# Antibody recognition of an ArsR family transcriptional regulator

The target, an ArsR family transcriptional regulator: MEDKNESLKERILKEMTVDYSNALEKNFEIAKQMVQITKEGKINVLKKESLTVREQIQAYLIGKLYAKVAGLTDNEFVGNKEFEDELGLPGGSLRPQLKNLRDSNQISQKKSGNNVLHFMPLNLVERTLNDLKVKLK

The starting antibody Fv: VH: QVQLVQSGAEVKKPGASVKVSCKASGYTLTDYHIHWVRQAPGQGLEWVGWINPEFDITFYAQKFRGRVTMTRDTSISTAYMELSRLRSDDTAVYYCARIGKGYHYEGFGYWGRGTLVTVSS VL: QAVLTQPPSVSGAPGQRVTISCTGSSSNIGAGRAVHWYQQLPGTAPKLLIYGNNNRASGVPDRFSGSKSGTSASLAITGLQAEDEADYYCQSYDSSLYARVFGGGTQLTVL

A model of the two together, with the target as the first chain:
Amino acid sequence: MEDKNESLKERILKEMTVDYSNALEKNFEIAKQMVQITKEGKINVLKKESLTVREQIQAYLIGKLYAKVAGLTDNEFVGNKEFEDELGLPGGSLRPQLKNLRDSNQISQKKSGNNVLHFMPLNLVERTLNDLKVKLK
Amino acid sequence: QVQLVQSGAEVKKPGASVKVSCKASGYTLTDYHIHWVRQAPGQGLEWVGWINPEFDITFYAQKFRGRVTMTRDTSISTAYMELSRLRSDDTAVYYCARIGKGYHYEGFGYWGRGTLVTVSS
Amino acid sequence: QAVLTQPPSVSGAPGQRVTISCTGSSSNIGAGRAVHWYQQLPGTAPKLLIYGNNNRASGVPDRFSGSKSGTSASLAITGLQAEDEADYYCQSYDSSLYARVFGGGTQLTVL
């Protein structure tokens, strides 16, 4: 006789779970309006003049996700120096904005030794892109 | 500490297939691509391809397309490389490797010990 | 044929300086791609020595250094020691192949 929890488990898995694994493919057309990726793997945030620092960070992190899929980088994690170099932002301006984004659950962090790395979790890609798209009208 | 532990040596006949495993520990397998690199006896390093374990996406060097398949099982933190229709010139040590740090493009900071695959009649 | 070109061998006496060249093209080193260096002792896996052109990996002595200019890179070893006898490989990324590419390797002999 099958366990009652096994039947409920199957229903939960089929009907109450959300799969974000295709978020990048689903949102590709919006994403390519926000970023370009060079053959060298650099992320160019498009229309930066229309975006706040926080929005540039978010767009950059989304670009890293696509670059990883393309094999132009091996992972999506970004440290403070990379943000400074690639977005042209001073560390003093950057760190408060990264904290704000983490505290508001608009990006995630991962520790690697003594370093804090930031990334865009897949479950936030669609919402973030839709918010950014509004800004680029 | 990051480790990549590979399966043991294999002896195969021409025409067979071989599947080499690479078990990752000390980090989450899906955080990074896994690369495969081979080295024939007395020869240099030859890049085979990579797998993105998060999405099961692969890219292979042109030489190996059609004969190599890279897979993974995230539940046991393991990546695999399978090479089919083996020839004697596939005799090599096969390594899995991962980057050391994540800034655009970095060197391979972590390597498995290698798996010797010998193809002989 | 290796995409990046290295001399097949170099040699030096203990205490001397040696250099190992790595020559690429406009689709890899010349496109601004980083160069990495590996040391391989007999019967062992390669060990990352230099990454990102000139950064030493953890535990690598500062007598090892790397540089890059134009389409070429160089590994320098000063104060040469017997344990430096090994094979050395450069690596970069090629934008036309969408692939990591290695040099053919250089056998360093310490006399």
């Amino acid at each position: 006789m099958e366990d009652k929890n096994e039947s409920l488990k199957e229903r939960i898995l089929k009907e109450m779970t959300v799969d974000y694994s295709n978020a990048l493919e689903k949102n590709f057309e919006i994403a390519k309006q926000m970023v370009q990726i060079t053959k060298e793997g650099k992320i160019n945030v498009l229309k930066k003049e229309s975006l706040t620092v926080r929005e540039q960070i978010q767009a950059y992190l989304i670009g890293k996700l696509y670059a990883k899929v393309a094999g132009l980088t091996d992972n999506e994690f970004v440290g403070n120096k990379e943000f400074e170099d690639e977005l042209g932002l001073p560390g003093g301006s950057l760190r408060p904005q990264l904290k704000n984004l983490r505290d508001s659950n608009q990006i995630s962090q991962k520790k690697s030794g003594n370093n804090v790395l930031h990334f865009m979790p897949l479950n936030l890609v669609e919402r973030t892109l839709n918010d950014l798209k509004v800004k680029l009208k | 500490q990051v480790q990549l532990v590979q399966s043991g040596a294999e002896v195969k006949k021409p025409g067979a297939s071989v599947k080499v495993s690479c078990k990752a520990s000390g980090y989450t397998l899906t955080d990074y691509h896994i690369h495969w690199v081979r080295q024939a006896p007395g020869q240099g390093l030859e890049w085979v391809g990579w797998i993105n374990p998060e999405f099961d996406i692969t890219f292979y060097a042109q030489k190996f397309r059609g004969r190599v398949t890279m897979t993974r099982d995230t539940s046991i933190s393991t990546a695999y490389m399978e090479l089919s229709r083996l020839r004697s010139d596939d005799t090599a040590v096969y390594y899995c490797a991962r980057i050391g740090k994540g800034y655009h493009y970095e060197g391979f900071g972590y390597w498995g010990r290698g798996t010797l695959v010998t193809v002989s009649s | 044929q290796a995409v990046l070109t290295q001399p097949p061998s170099v040699s030096g006496a203990p205490g001397q300086r040696v250099t190992i060249s790595c020559t690429g093209s406009s689709s890899n080193i010349g496109a601004g791609r980083a160069v990495h260096w590996y040391q391989q002792l007999p019967g062992t896996a390669p060990k990352l020595l230099i990454y990102g052109n000139n950064n030493r990996a953890s535990g690598v002595p500062d007598r090892f250094s790397g540089s890059k200019s134009g389409t070429s890179a160089s590994l320098a070893i000063t104060g040469l020691q017997a344990e430096d006898e090994a094979d050395y490989y450069c690596q970069s990324y090629d934008s036309s192949l969408y692939a990591r590419v290695f040099g053919g390797g250089t056998q360093l002999t310490v006399l």

The site centred on target Lys68 to Phe77, a helix end and the loop that follows it. Heavy-chain His33, His35 and Ile99 and light-chain Arg100 surrounded target Asp74. The antibody's CDR-H2 loop covered a largely nonpolar patch that included Val69 and Leu122, while the light chain met the target loop at Lys39 and Glu40.

All structures and changes in binding were computational predictions, not laboratory measurements. Residues were numbered sequentially along each chain. Each variant was built on and compared with the reference, the best design up to that point.

## The central loop and its borders

The first variant combined heavy-chain p.His33Lys and p.Trp50Thr. His33 had hydrogen-bonded to the backbones of target Lys68 and Asp74, and Trp50 had rested against Ala70 and Gly71. The pair ranked far worse, and the antibody could not be placed reliably. Both rings may have supplied a shape that lysine and threonine could not match, but their effects were not separated.

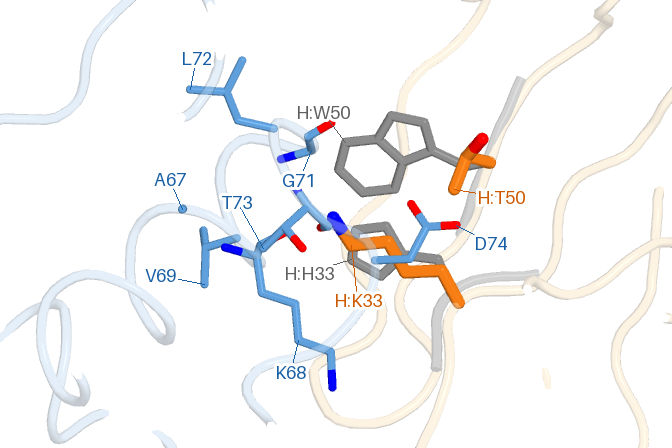
Heavy-chain p.His33Lys and p.Trp50Thr overlaid on the reference pose near target Lys68, Gly71 and Asp74, with old side chains gray, new ones orange and target residues blue. In every panel, a dashed line is a polar contact in that particular model; some don't hold up in repeat predictions, and the text doesn't count them.

Heavy-chain p.Thr30Asp, p.Asn52Ser and p.Gly102Arg came with light-chain p.Tyr93Leu. The Thr30 backbone had bonded to target Lys68, Asn52 had grazed Lys68 and Val69, and Tyr93 had brushed Lys39 and Leu72; Gly102 had no consistent partner. This variant ranked worse. Its binding geometry was uncertain, leaving the cause unresolved.

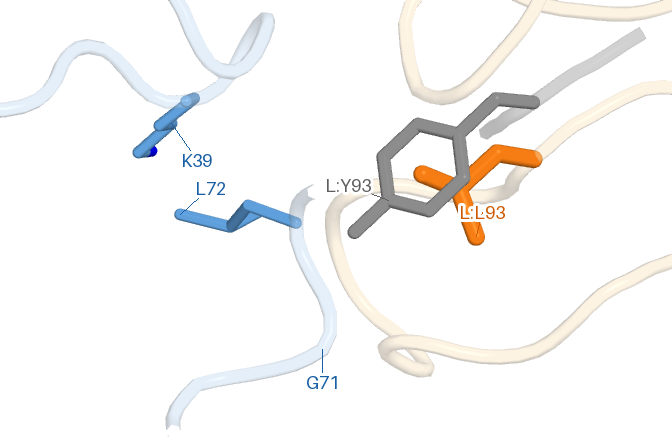
Light-chain p.Tyr93Leu beside target Lys39, Gly71 and Leu72.

## The flanks facing CDR-L1 and CDR-H3

Heavy-chain p.Tyr103Lys was paired with light-chain p.Arg33Gln. Tyr103 had touched target Glu82 and hydrogen-bonded to Asp85, while Arg33 had lain against Glu40 and bonded to the backbones of Lys39 and Glu40. The result ranked far worse, with no dependable model of the complex. Any attraction between lysine and the acidic patch apparently failed to offset what was lost.

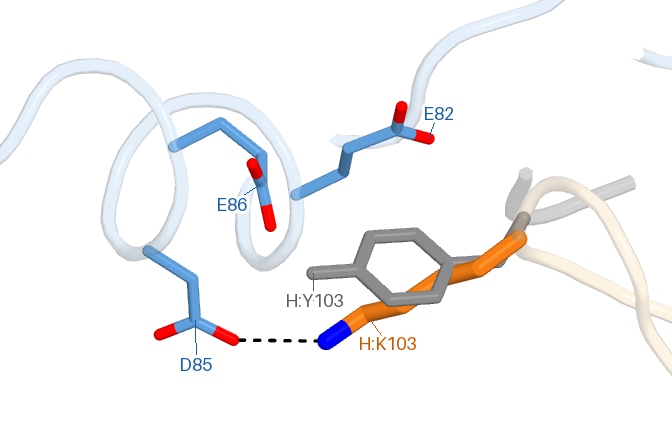
Heavy-chain p.Tyr103Lys near target Glu82, Asp85 and Glu86.

Light-chain p.Arg33Phe changed only the residue that had held the backbone of target Lys39 and Glu40. It ranked far worse, and no clear docking emerged. Phenylalanine offers bulk but neither side-chain hydrogen-bond donors nor positive charge, so this loop probably favored the polar end of arginine.

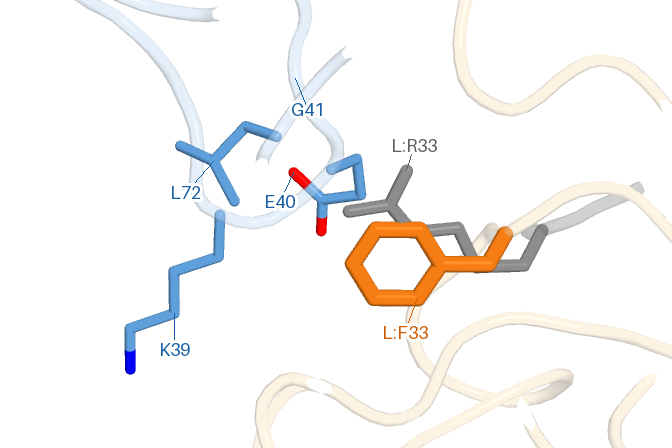
Light-chain p.Arg33Phe beside target Lys39, Glu40, Gly41 and Leu72.

Heavy-chain p.Lys101Glu reversed the charge of a residue that had made no lasting contact with the target. The variant ranked better and became the reference. Glu101 just reached target Ser112, and heavy-chain Tyr103 gained contact with Lys81. These small changes explained little; a plausible contribution was a better charge match with target lysines such as Lys110.

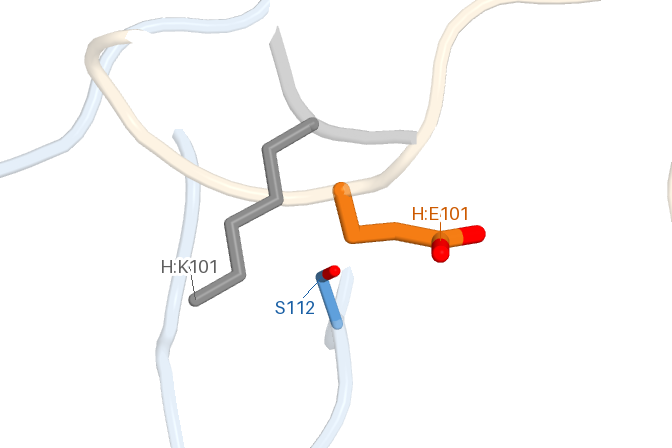
Heavy-chain p.Lys101Glu near target Ser112.

## Around Lys68, Asp74 and Lys110

Heavy-chain p.Asp31Leu and p.Phe55Ser were made together. Asp31 had formed a salt bridge with target Lys110, touched Phe77 and bonded through its backbone to Lys68. Phe55 had covered Ser21, Leu24, Val69 and Leu122. The combination ranked far worse and left the binding mode undefined. Loss of the charge pair, the nonpolar cover or both could have been responsible.

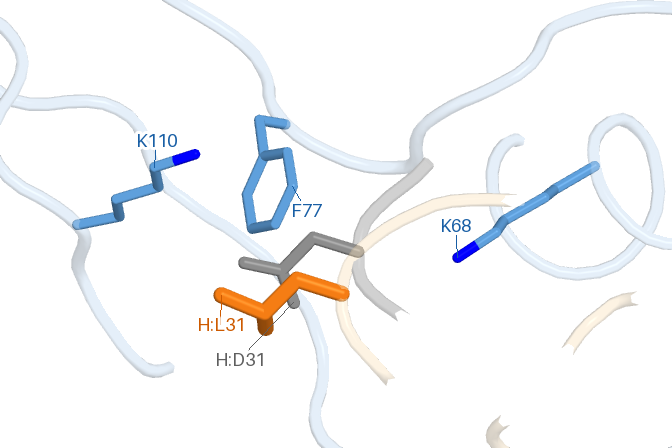
Heavy-chain p.Asp31Leu among target Lys68, Phe77 and Lys110.

The next variant carried heavy-chain p.His33Lys, p.His35Gly and p.Glu54Lys with light-chain p.Tyr93Gln. Both histidines had hydrogen-bonded to target Asp74, Glu54 had paired with Lys68, and Tyr93 had leaned on Leu72. It ranked far worse, without a trustworthy placement. Disrupting the surroundings of Asp74 and setting a positive charge beside Lys68 were both plausible costs.

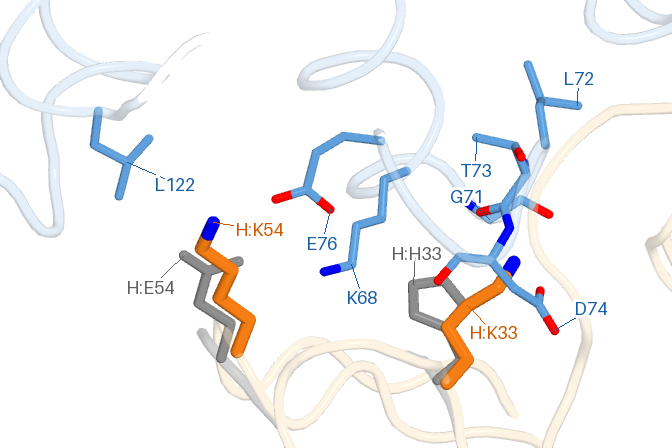
Heavy-chain p.His33Lys and p.Glu54Lys overlaid on the reference pose near target Lys68, Asp74 and Glu76.

Heavy-chain p.Asp31Asn and p.Tyr103Met accompanied light-chain p.Tyr93Asn and p.Arg100Asp. Asp31 and Arg100 had formed salt bridges with target Lys110 and Asp74, respectively. Tyr103 had contacted Lys81, Glu82, Asp85 and Glu86, and Tyr93 had met Leu72. A far worse ranking followed, and the new contacts could not be established. Aspartate in place of Arg100 may have repelled Asp74, although no variant isolated that change.

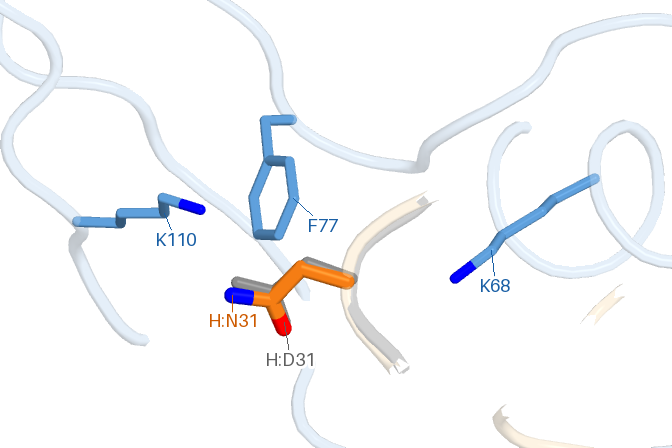
Heavy-chain p.Asp31Asn overlaid on the reference pose near target Lys68, Phe77 and Lys110.

## The surface at Asn75

Heavy-chain p.Tyr32Ala removed a ring that had rested on target Asn75. This replacement ranked worse. Alanine made only glancing contact with Lys68, Asp74 and Asn75, while heavy-chain Glu101 gained a hydrogen bond to Ser112. That bond seemingly did not compensate for the lost packing.

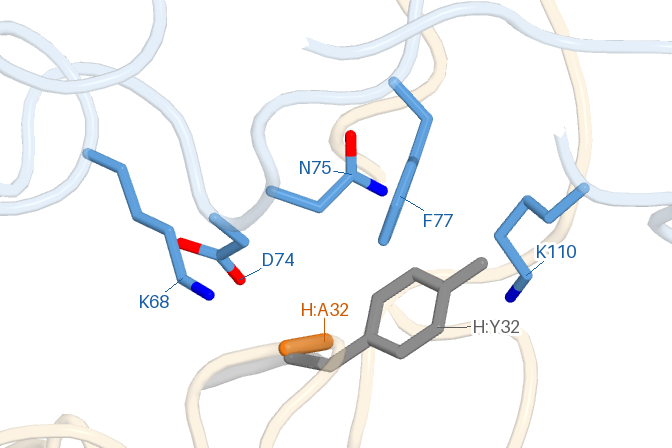
Heavy-chain p.Tyr32Ala near target Lys68, Asp74, Asn75 and Phe77.

Heavy-chain p.Tyr32Arg, p.Ile57Met and p.Tyr103His were combined with light-chain p.Arg33Tyr. Tyr32 had touched target Asn75, Ile57 had skimmed Val69, Tyr103 had lain by Glu82 and its neighbours, and Arg33 had bonded to the Glu40 backbone. The variant ranked far worse and had no well-defined orientation. This agreed with the earlier cost of an aromatic residue at light-chain position 33, though the other replacements may have contributed.

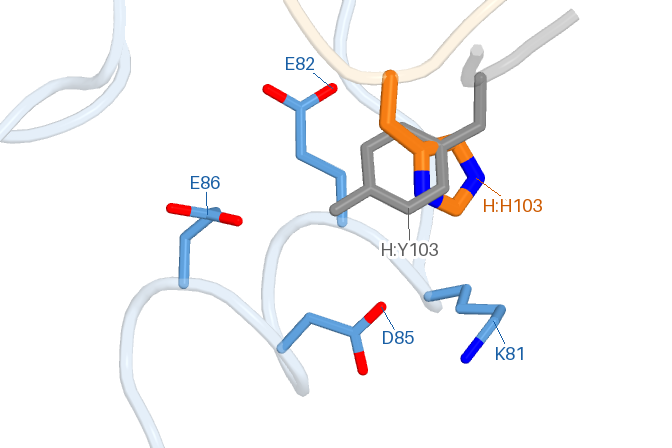
Heavy-chain p.Tyr103His near target Lys81, Glu82, Asp85 and Glu86.

Another variant introduced heavy-chain p.Tyr32Asp, p.Trp50Glu, p.Glu54Tyr and p.Phe55His. The old residues had met, respectively, target Asn75, the Ala70–Gly71 segment, Lys68 and the patch around Leu122. The set ranked far worse, with a complex too uncertain to interpret. Exchanging aromatic rings for carboxylates probably sacrificed packing and brought unfavorable charge toward an already acidic loop.

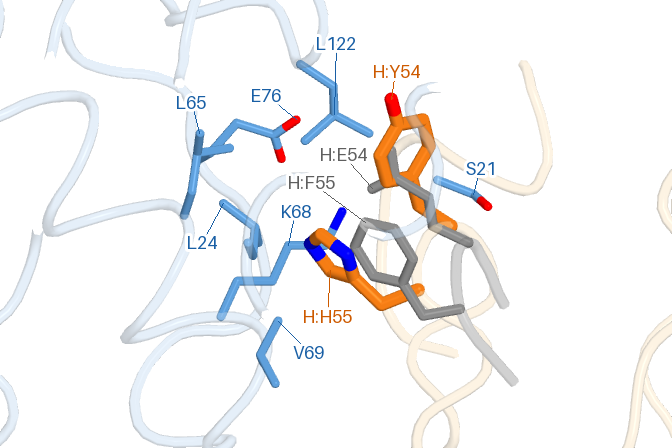
Heavy-chain p.Phe55His and p.Glu54Tyr overlaid on the reference pose near target Leu24, Lys68, Val69 and Leu122.

Heavy-chain p.Tyr32Thr and p.Gly102Ile replaced the ring against target Asn75 and a glycine without a regular partner. The pair ranked better, and both replacements entered the reference. Thr32 only brushed Lys68, Asp74 and Asn75, and Ile102 made no persistent contact.

The gains in contact lay elsewhere in the heavy chain: Ile99 reached target Asn75, and Glu101 bonded to Ser112. Tyr103 left Lys81, Glu82 and Asp85, and its backbone bonded to Asn75. Isoleucine may have restricted CDR-H3 to a suitable conformation while threonine made room for it. The earlier alanine result suggested that making room was not enough, but neither replacement was tested alone.

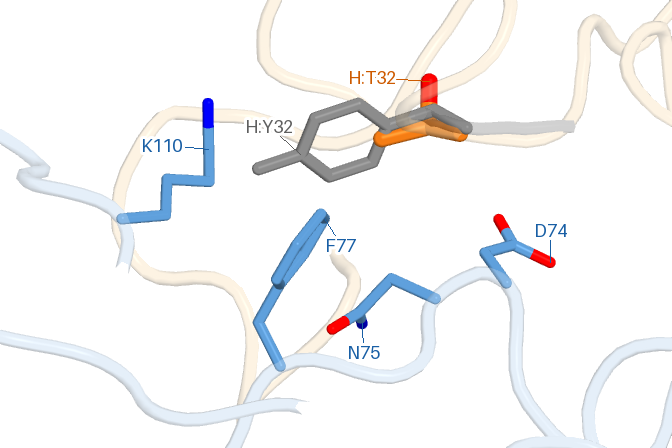
Heavy-chain p.Tyr32Thr near target Asp74, Asn75, Phe77 and Lys110.

## From Phe77 to the Leu122 patch

Heavy-chain p.Thr32His, p.Asn52Tyr, p.Glu54Gln and p.Phe55Leu came next. Thr32 had lightly touched target Lys68, Asp74 and Asn75, as Asn52 had Lys68 and Val69. Glu54 had paired with Lys68 while lying near the like-charged Glu76, and Phe55 had covered the nonpolar patch. This variant ranked better and was carried forward whole.

His32 now rested on target Phe77, and Tyr52 lay against Lys68 and Val69 while hydrogen-bonding to Glu76. Gln54 and Leu55 both met Leu122, with Leu55 also touching Ser21. Light-chain Arg33 gained a bond to the Leu72 backbone. The added packing and relief of repulsion near Glu76 probably outweighed the losses, which included the Lys68 salt bridge and backbone bonds from heavy-chain Thr30 and His33. No single replacement could be credited.

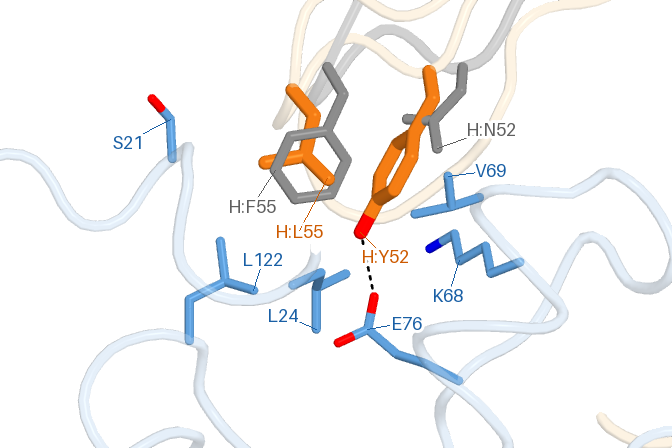
Heavy-chain p.Phe55Leu and p.Asn52Tyr near target Ser21, Lys68, Val69, Glu76 and Leu122.

## Asp74 and its neighbours

Heavy-chain p.His35Lys replaced a ring that had touched and hydrogen-bonded to target Asp74. The variant ranked worse, even though lysine formed a salt bridge with that aspartate. Heavy-chain Trp50 gained contact with Ala70, but light-chain Arg33 lost its bond to Leu72. With light-chain Arg100 already supplying a countercharge, compact histidine may have fitted better than another flexible cation.

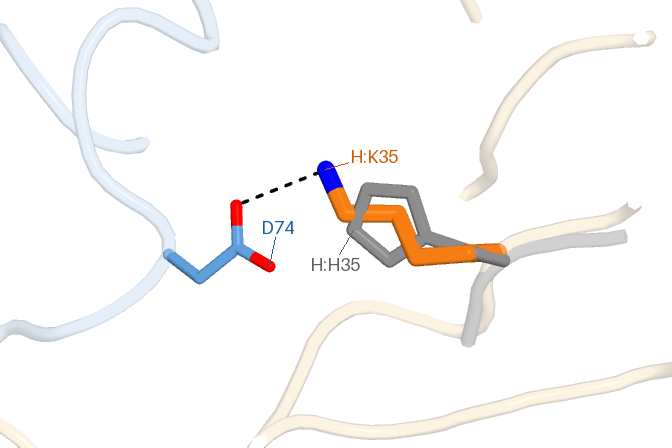
Heavy-chain p.His35Lys beside target Asp74.

Heavy-chain p.Ile99Val shortened a side chain that had pressed against target Asp74. It ranked worse than the reference. Valine kept that contact, but heavy-chain Tyr52 lost its hydrogen bond to Glu76. Looser central packing may have shifted the interface, although the local contacts offered no direct explanation.

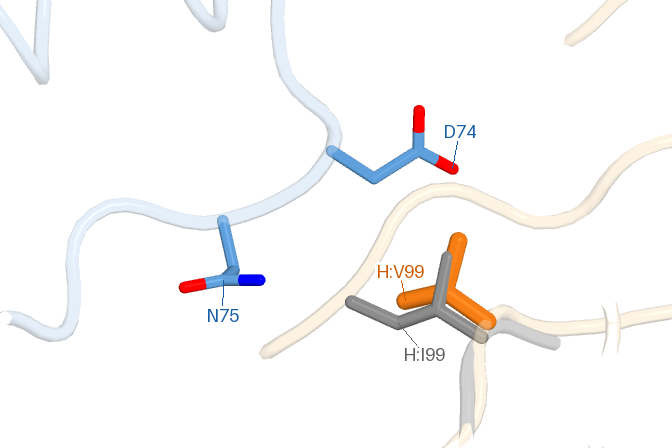
Heavy-chain p.Ile99Val beside target Asp74 and Asn75.

Heavy-chain p.His33Glu and p.Tyr52Gly altered residues that had both lain against target Lys68. His33 had also bonded to its backbone and to Asp74, while Tyr52 had touched Val69 and bonded to Glu76. The ranking was far worse, and no convincing arrangement emerged. Glutamate probably conflicted with the charge of Asp74, and glycine offered nothing in place of the tyrosine ring.

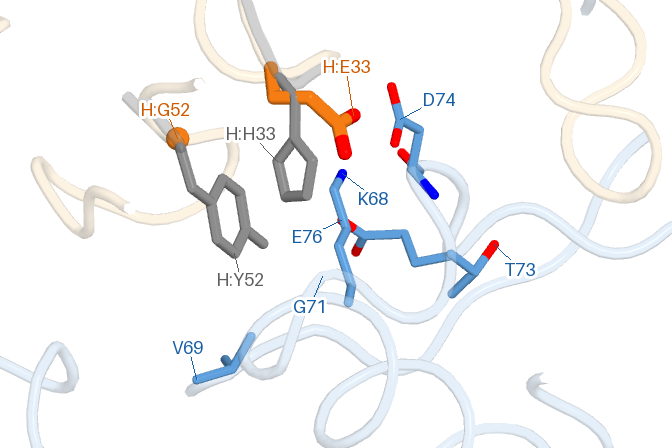
Heavy-chain p.His33Glu and p.Tyr52Gly overlaid on the reference pose near target Lys68, Val69, Asp74 and Glu76.

Heavy-chain p.Tyr103Val replaced a ring that by then sat against target Asn75 and Leu117. The variant ranked about the same, and the reference kept its tyrosine. Valine retained contact with Asn75 but not Leu117, suggesting that the ring's extra reach mattered little in this arrangement.

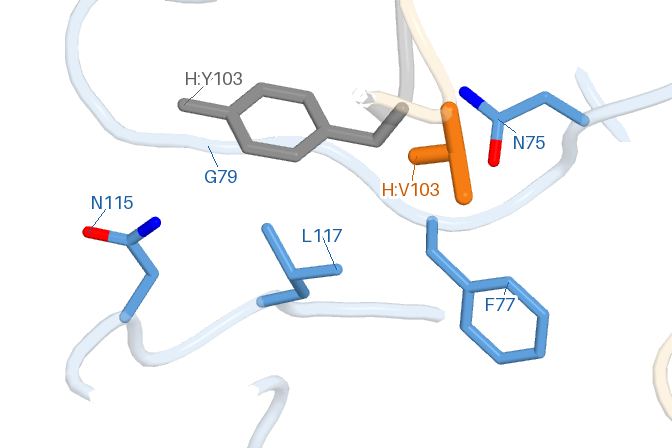
Heavy-chain p.Tyr103Val near target Asn75, Phe77 and Leu117.

## The whole interface

The best design ranked far better than the start, and its interface was predicted with confidence. It carried heavy-chain p.Tyr32His, p.Asn52Tyr, p.Glu54Gln, p.Phe55Leu, p.Lys101Glu and p.Gly102Ile, with the light chain unchanged.

Its sequence: VH: QVQLVQSGAEVKKPGASVKVSCKASGYTLTDHHIHWVRQAPGQGLEWVGWIYPQLDITFYAQKFRGRVTMTRDTSISTAYMELSRLRSDDTAVYYCARIGEIYHYEGFGYWGRGTLVTVSS VL: QAVLTQPPSVSGAPGQRVTISCTGSSSNIGAGRAVHWYQQLPGTAPKLLIYGNNNRASGVPDRFSGSKSGTSASLAITGLQAEDEADYYCQSYDSSLYARVFGGGTQLTVL

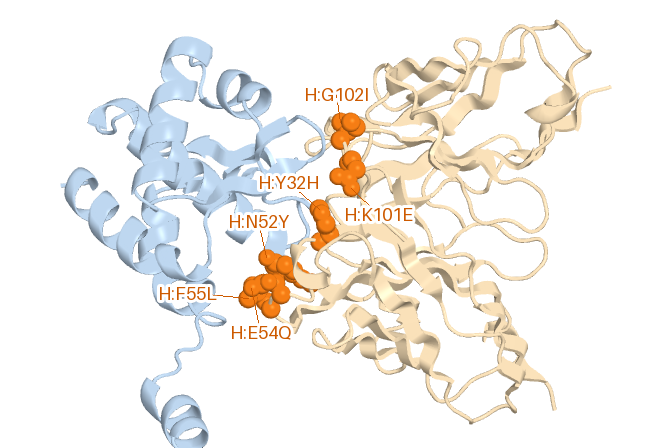
The final complex, with the target pale blue, the antibody pale orange and side chains that differ from the start shown as orange spheres.

The predictions favored a closely fitted setting for target Asp74: histidines at heavy-chain positions 33 and 35, isoleucine at 99, and light-chain Arg100 as the countercharge. On the flanks, they favored light-chain Arg33 donating hydrogen bonds to the target backbone, and glutamate over lysine at heavy-chain position 101.

Evidence from combined heavy-chain replacements supported an acid at 31 facing target Lys110, rings at 32, 50 and 52, a neutral polar residue at 54 and a nonpolar one at 55 against Leu122. Isoleucine at 102 belonged to a favored pair, and position 103 tolerated valine in the final arrangement.

For predicted binding, the changes to avoid were an aromatic residue at light-chain position 33, lysine in place of the central histidines, added negative charge facing Asp74, and stripping away the side chains that covered the central loop and nonpolar patch.